Nanobody recognition of a TfoX N-terminal domain

The target was a bacterial TfoX N-terminal domain-containing protein.

Target sequence: MSYDEQLAQRIRESLAELPDVAEKTMFKGLTFMVNDKMCISVRNDDIMCRLNPDLQEEVLSRNGTSEMIHNGRSMKGFIYVNKTVLKTKADLDYWINLSLEYNTVAKSAKKKK

Starting nanobody, numbered sequentially along the chain: AVQLQASGGGFVQPGGSLRLSCAASGFRFNIYAMGWFRQAPGKEREFVSAIGLAGVTTYYADSVKGRFTISRDNSKNTVYLQMNSLRAEDTATYYCAAGLLNPNPTGKYDYWGQGTQVTVSS

Modelled complex:
């Protein structure tokens, strides 16, 4: 297992009422796909949220956050959140809420019509 | 029991302002997009404004852009509509509505409030 199963279960329960949710092993953890778009990934010590890139600076001011760096570049909108700041339902829901909203407008991988 | 309780309507002169509130209970507010709709007597209900579940994405009908501002406070389970520069044609019953993840300003909404009357008259 390469992810925190209890944290994954908390996220799974928060998404249970939603249509079109799938779980895939990727990003060295468990990724929740909503409407065929990456939404939240769970690892052993953190989650990765796909958020509106315009929120980057604002969310990085919060404790327990870090940016995703790929090939020396910040991948805006991809935020790691340490599980130590996700202890309450409200703390976790804040990040789930931001991730779900962006998911409604985010572009998916190219798909046949 | 789901409830959407709209308030803040009233009588106001043209050019005036009102702030509508819609308090929600009985459902998981923070996974619902919220919308405001209005209906005048003898007219079809029309879209006014919508806000995404986290309060980041907003939509406005062309007729209210620049005059109305939608906002939400998920800690209070409440959505707001600040209405400025009101005109006689804004006279209507204003309804709040909630749609599960609904980003579409003209999509289906699952829950509807009873509405609050806004009357703009000299």
């Amino acid at each position: 297992m390469s992810y925190d199963e209890q944290l994954a279960q908390r996220i799974r329960e928060s998404l249970a009422e939603l249509p079109d949710v799938a779980e895939k092993t990727m990003f060295k953890g468990l990724t929740f796909m909503v409407n065929d778009k990456m939404c939240i990934s769970v690892r052993n010590d953190d989650i990765m949220c796909r958020l509106n890139p315009d929120l980057q600076e604002e969310v990085l001011s919060r404790n327990g956050t870090s940016e995703m760096i790929h090939n020396g570049r910040s991948m805006k909108g991809f935020i790691y959140v340490n599980k130590t700041v996700l202890k309450t339902k409200a703390d976790l829901d804040y990040w789930i809420n931001l991730s779900l909203e962006y998911n409604t407008v985010a572009k998916s991988a190219k798909k046949k019509k | 029991a789901v409830q959407l309780q709209a308030s803040g309507g009233g009588f106001v002169q043209p050019g005036g302002s009102l702030r509508l509130s819609c308090a929600a209970s009985g459902f998981r507010f923070n996974i619902y997009a919220m919308g405001w709709f209005r209906q005048a007597p003898g007219k079809e209900r029309e879209f006014v404004s919508a806000i995404g579940l986290a309060g980041v994405t907003t939509y406005y009908a062309d007729s209210v852009k620049g005059r109305f501002t939608i906002s939400r406070d998920n800690s209070k389970n409440t959505v707001y509509l600040q209405m400025n520069s009101l005109r006689a044609e804004d006279t209507a019953t204003y309804y709040c509505a909630a749609g599960l993840l609904n980003p579409n300003p003209t999509g289906k909404y699952d829950y509807w409030g009873q509405g609050t009357q806004v009357t703009v008259s000299s």

All structures and outcomes described here were predicted rather than measured, and real binding may differ.

Design 1. The change R28K replaced a CDR1 arginine that lay against the target's S14, hydrogen-bonded to its backbone and formed a salt bridge with E17. It left the binder's predicted hold far looser than that of the starting design. No reliable binding pose emerged. Lysine kept the positive charge, so the position probably depended on the reach or hydrogen-bonding geometry of arginine's guanidinium group.

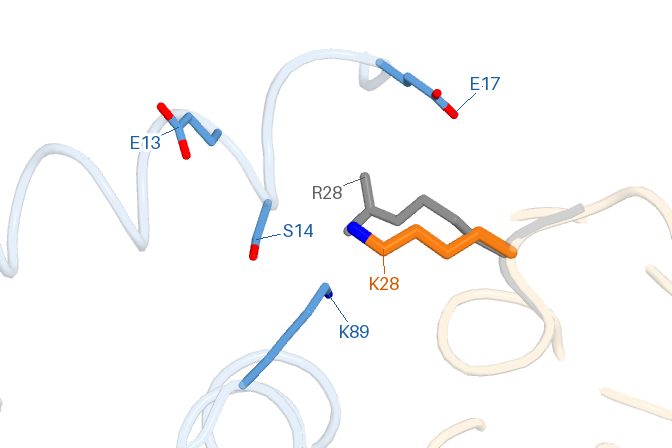
R28K near target residues E13, S14, E17 and K89, with the old side chain in gray, the new one in orange and the target's residues in blue. Here and below, any dashes link polar atoms that lie close in one sampled model; some don't hold up in repeat predictions, and the text doesn't count them.

Design 2. L101P altered a CDR3 leucine that rested on the target's L18 and L100. Given this change, the binder was expected to bind worse than the starting design. Its placement on the target became uncertain. Proline may have been too short to bridge these hydrophobic side chains, and its ring may also have reshaped the loop.

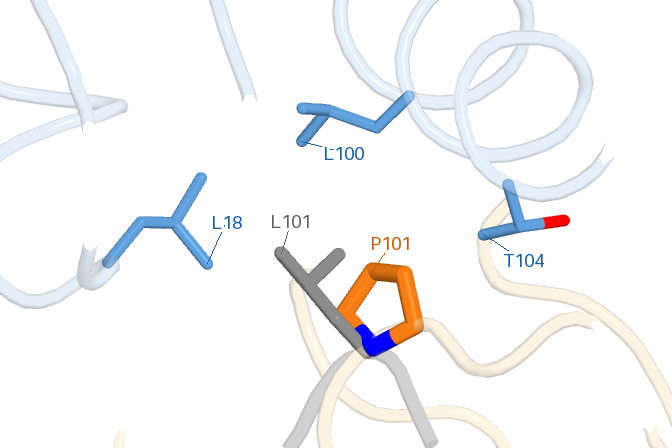
L101P beside the target's L18, L100 and T104.

Design 3. I31A/G52N was evaluated next. The binder's I31, in CDR1, had packed against the target's L18, while G52, in CDR2, had only grazed E101. This design was predicted to bind far more weakly than the starting one, and its contacts could not be assigned. Lost packing at position 31 or crowding at position 52 could each have been responsible.

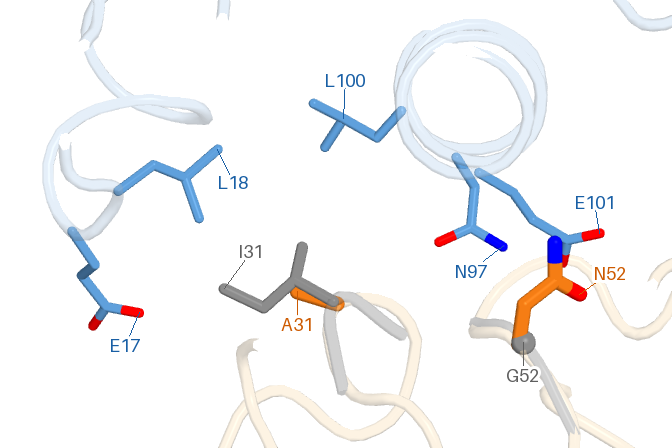
I31A/G52N laid onto the earlier design's pose, with target residues E17, L18, N97, L100 and E101.

Design 4. N30S/L53D changed a CDR1 asparagine that lightly touched the target's D93 and N97, and a CDR2 leucine that sat against its N97, L100 and E101 while making a backbone hydrogen bond to E101. Predicted affinity fell far below that of the starting design. No dependable complex was obtained. A carboxylate would plausibly be unwelcome between a target leucine and glutamate, although the effect of N30S was not separated out.

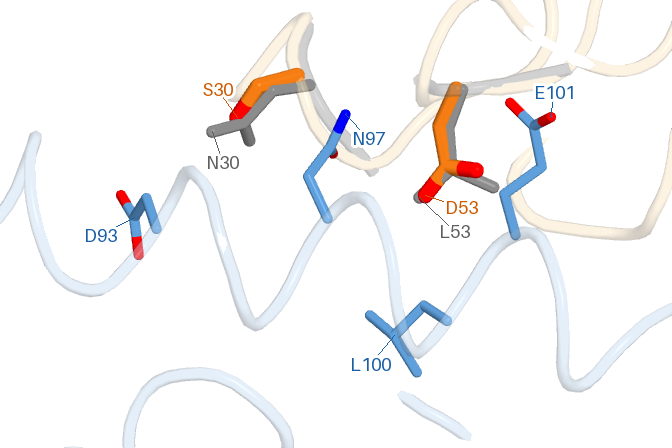
N30S/L53D superimposed on the earlier pose, near the target's D93, N97, L100 and E101.

Design 5. L53W/Y59F put tryptophan in place of the same leucine and removed the hydroxyl from a CDR2 tyrosine that brushed the target's V105. Under these changes, computed affinity moved sharply downward from the starting level. The binder had no well-defined pose. The indole may have been too large for the space beside the target's N97, L100 and E101, but Y59F could also have contributed.

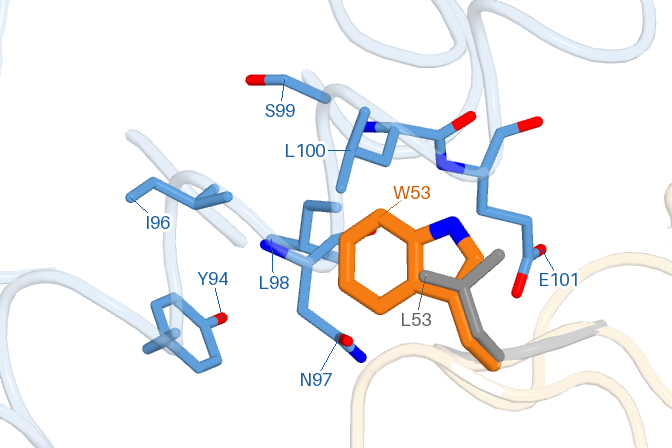
L53W laid onto the earlier pose, among target residues including N97, L98, L100 and E101.

Design 6. A54H/P103Q involved both CDR2 and CDR3. The binder's A54 had nestled among the target's N97, L98 and E101, its backbone hydrogen-bonded to E101, and P103 had leaned on the target's T104. The pair left the modelled hold far looser than at the start. No trustworthy pose remained. Histidine may have overfilled a shallow site, or the loss of proline may have made CDR3 too flexible.

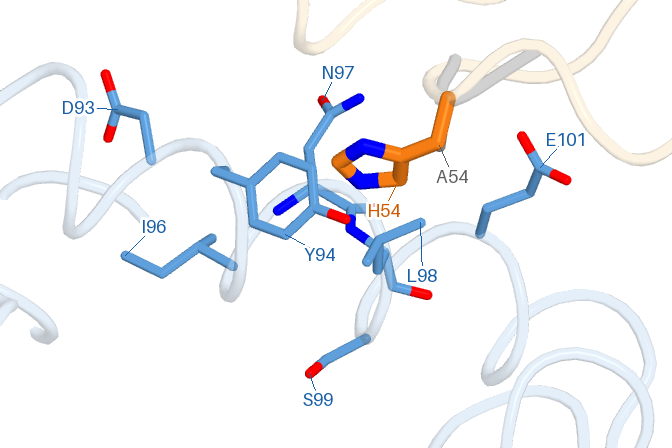
A54H superimposed on the earlier pose, with target residues including Y94, N97, L98 and E101.

Design 7. G52Y/G55S added side chains to CDR2 glycines near the target's E101, which G52 had just reached and G55 had hydrogen-bonded through its backbone. With these changes, the binder was expected to bind worse than the starting design. Its new contacts were uncertain. Glycine takes little room and permits unusual backbone angles, so either substitution might have disturbed the loop around the glutamate.

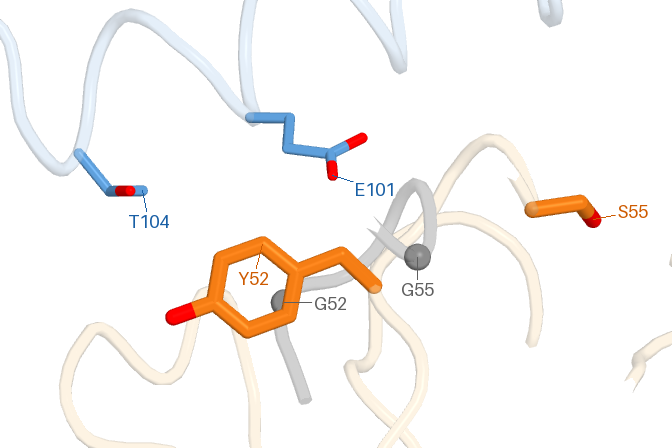
G52Y/G55S near the target's E101 and T104.

Design 8. In G55H/T57K, both of the replaced CDR2 residues had hydrogen-bonded to the target's E101, G55 through its backbone and T57 through backbone and hydroxyl. This binder was predicted to bind far more weakly than the starting design, and it could not be placed with confidence. Any attraction between lysine and glutamate was apparently outweighed, perhaps because one or both larger side chains distorted the loop.

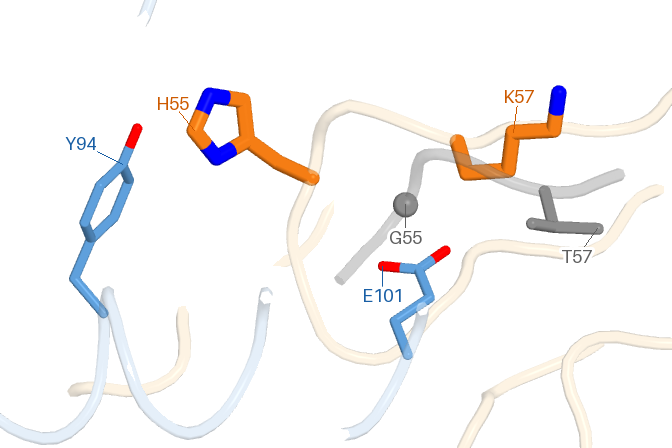
G55H/T57K with target residues Y94 and E101.

Design 9. L53F changed only the binder leucine that lay on the target's N97, L100 and E101. Predicted affinity dropped steeply relative to the starting design. No convincing pose was found. Since phenylalanine is also hydrophobic, the likely difficulty was fitting a larger, rigid ring against the target helix.

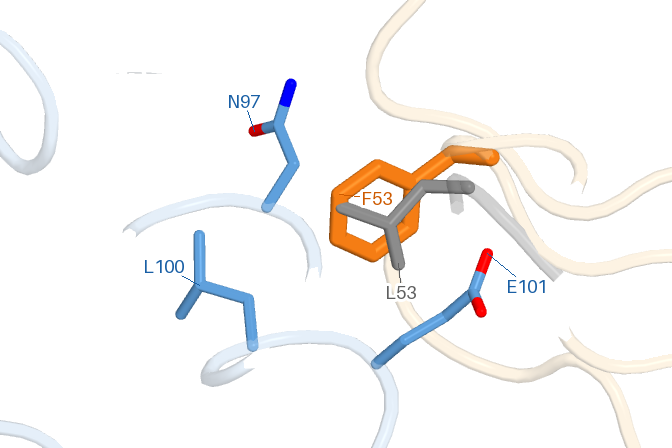
L53F beside the target's N97, L100 and E101.

Design 10. G55A added a methyl group where the binder's backbone had hydrogen-bonded to the target's E101. Under this change, modelled affinity moved downward from the starting level. A55 made no consistent contact with the target. Nearby, L53 stopped packing against E101, and A54 lost both its contact with the target's N97 and its backbone bond to E101, although P103 gained contact with that glutamate. Even a small side chain here seemed to unsettle its CDR2 neighbours.

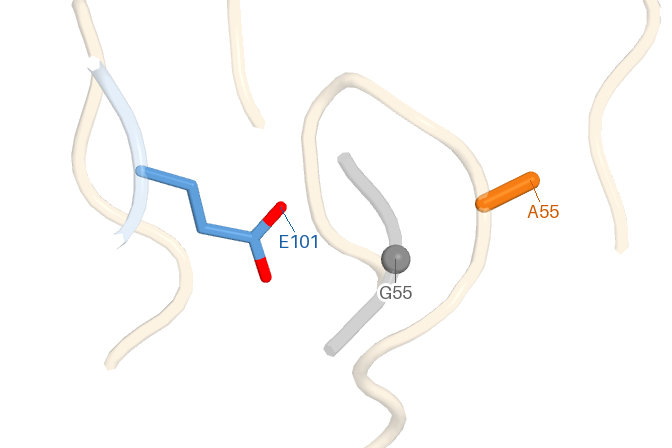
G55A and the target's E101.

Design 11. T57S removed a methyl group from the binder threonine whose backbone and hydroxyl both bonded to the target's E101. It left the predicted hold about as it was. Serine kept the same hydrogen bonds, suggesting that the methyl group had added little. The starting sequence remained the best design so far.

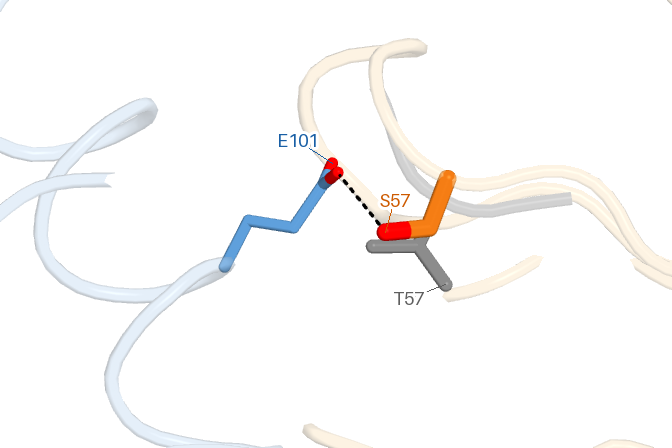
T57S and the target's E101.

Design 12. I31H/N102D replaced the CDR1 isoleucine that touched the target's L18 and a CDR3 asparagine with no persistent target contact. Given this pair, the binder was expected to bind better than the starting design, and both changes were carried forward. H31 still packed against L18 and also hydrogen-bonded to the backbone of the target's S14, while D102 and L101 met the target's T104. R28 gained a bond to the backbone of the target's A16 and V56 reached its L98, but L53 lost its packing against E101 and A54 lost contact with that residue. Histidine's ability to combine packing with a hydrogen bond may have helped, though neither change could be credited alone.

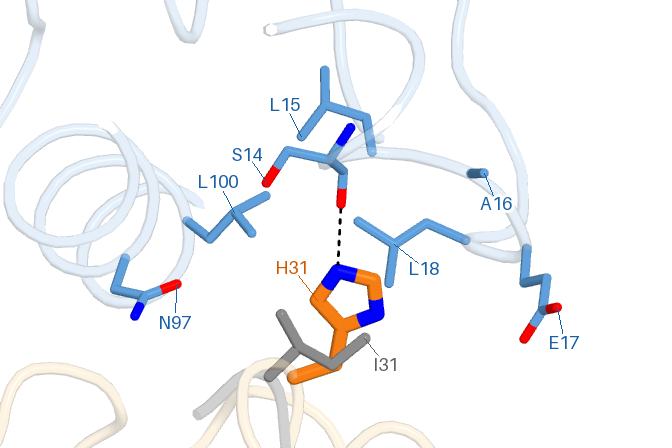
I31H among target residues S14 to L18, N97 and L100.

Design 13. D102A, made in the I31H/N102D background, trimmed the aspartate that rested against the target's T104. This binder was predicted to bind far more weakly than the best design so far, and its pose was unresolved. The T104 contact hardly explained so large a loss. The polar side chain may also have helped to shape CDR3.

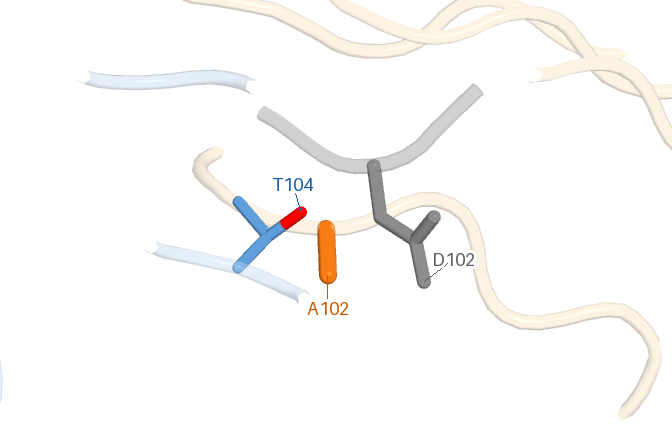
D102A beside the target's T104.

Design 14. P103Q, this time alone, replaced the CDR3 proline that now lay against the target's E101. Predicted affinity sank far below that of the best design so far. No reliable contacts could be identified. Proline's ring probably supplied both a compact packing surface and a restraint on the loop, which a flexible glutamine could not match.

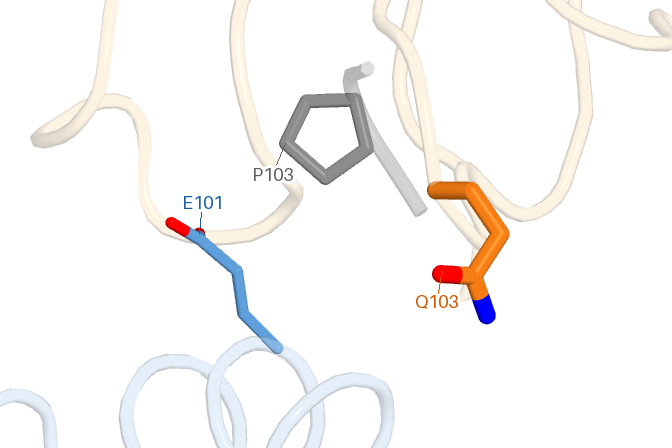
P103Q laid onto the earlier pose, next to the target's E101.

Design 15. G52Y placed tyrosine at the CDR2 glycine that made only glancing contact with the target's E101. Under this change, computed affinity moved far downward from the best design so far. The binder found no secure placement. The slight original contact suggested that glycine mattered for its small size or backbone freedom more than for any direct attraction.

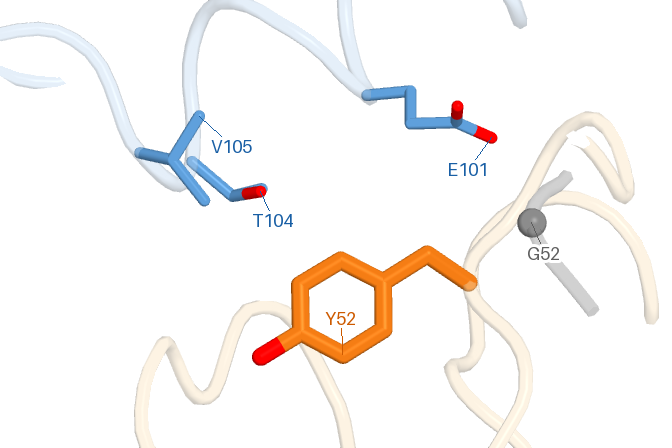
G52Y near target residues E101, T104 and V105.

Design 16. L53Y replaced the binder leucine that now packed against the target's N97 and L100 and bonded to E101 through its backbone. It left the predicted hold far looser than that of the best design so far, with no clear binding geometry. Together with the phenylalanine result, and less directly the tryptophan one, this suggested that the site lacked room for an aromatic ring.

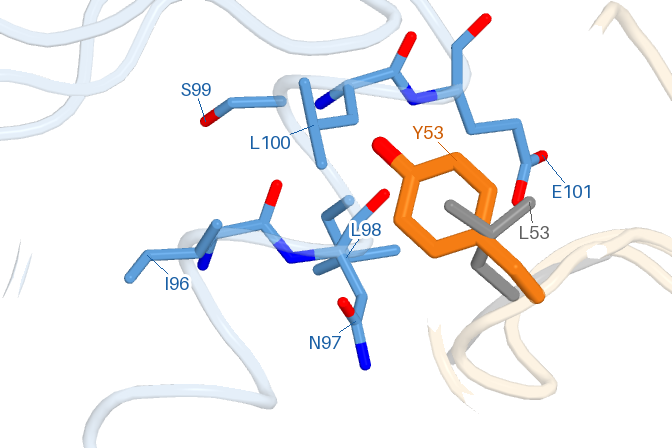
L53Y superimposed on the earlier pose, alongside target residues I96 to E101.

Design 17. T57L exchanged the binder threonine, whose hydroxyl hydrogen-bonded to the target's E101, for a nonpolar residue. With this change, the binder was expected to bind better than the best design so far, and the leucine was retained. L57 bonded to E101 through its backbone and packed against the target's E101 and V105. N30 settled against the target's N97, and L53 and A54 regained, respectively, packing and a backbone bond with E101. Meanwhile V56 left the target's L98, and L101 and D102 left T104. Broader packing and better backbone bonding probably outweighed the missing hydroxyl.

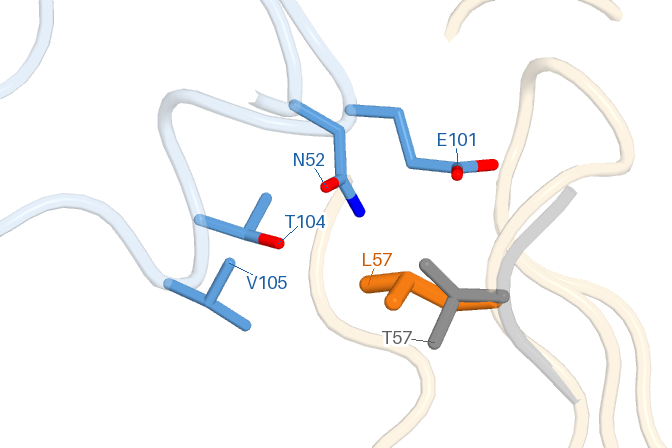
T57L, with the preceding binder laid onto this design's pose, near the target's N52, E101, T104 and V105.

Design 18. L53V shortened the binder leucine that once again lay on the target's N97, L100 and E101. This binder was predicted to bind more strongly than the best design so far, and the change was kept. V53 preserved those contacts and the backbone bond to E101, while L57 lost its packing against the target's V105. The contacts did not explain the gain, though a smaller aliphatic group may have let CDR2 sit with less strain.

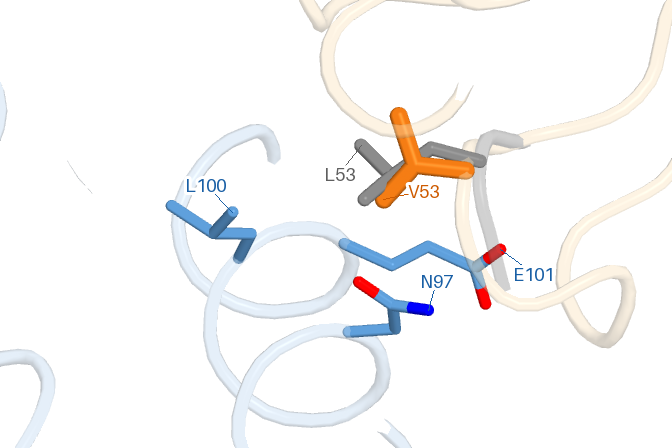
L53V beside the target's N97, L100 and E101.

The best design overall was design 18, which carried I31H/L53V/T57L/N102D. It was predicted to bind far better than the starting nanobody, and its interface was modelled with confidence.

Final sequence: AVQLQASGGGFVQPGGSLRLSCAASGFRFNHYAMGWFRQAPGKEREFVSAIGVAGVLTYYADSVKGRFTISRDNSKNTVYLQMNSLRAEDTATYYCAAGLLDPNPTGKYDYWGQGTQVTVSS

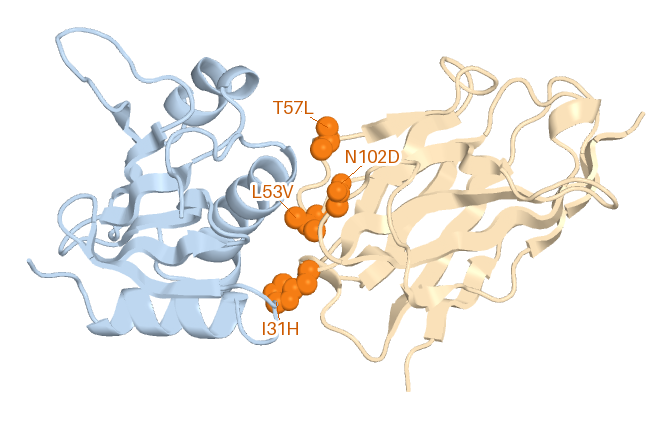
The whole final complex, with the target in pale blue, the binder in pale orange and the side chains that differ from the start as orange spheres.

The predictions favored a binder whose CDR2 backbone, from position 53 to 57, hydrogen-bonded to the target's E101, with side chains that appeared to leave this arrangement undisturbed. That meant glycine at 52 and 55, a compact aliphatic residue such as valine at 53 against the target's N97 and L100, and leucine in preference to a small hydroxyl residue at 57. The binder's A54, against the target's N97 and L98, and V56, against its L55, completed the patch, although neither was varied alone.

Along the target's E13 to P19 stretch, the favored binder offered arginine at 28 and histidine at 31 to hydrogen-bond with the backbone, the histidine also covering L15 and L18. The binder's N30 bonded to the target's N97. In CDR3, leucines at 100 and 101 met the hydrophobic surface formed by the target's L18, P19 and L100, while aspartate at 102 and proline at 103 may have maintained the loop's shape without steady contacts in the final complex.

The predictions argued against aromatic rings at binder positions 52 and 53, even a methyl group at 55, lysine at 28, proline at 101, alanine at 102 and glutamine at 103. Negative charge at 53, bulk at 54 and lysine at 57 also looked unfavorable, but each was seen only alongside another change.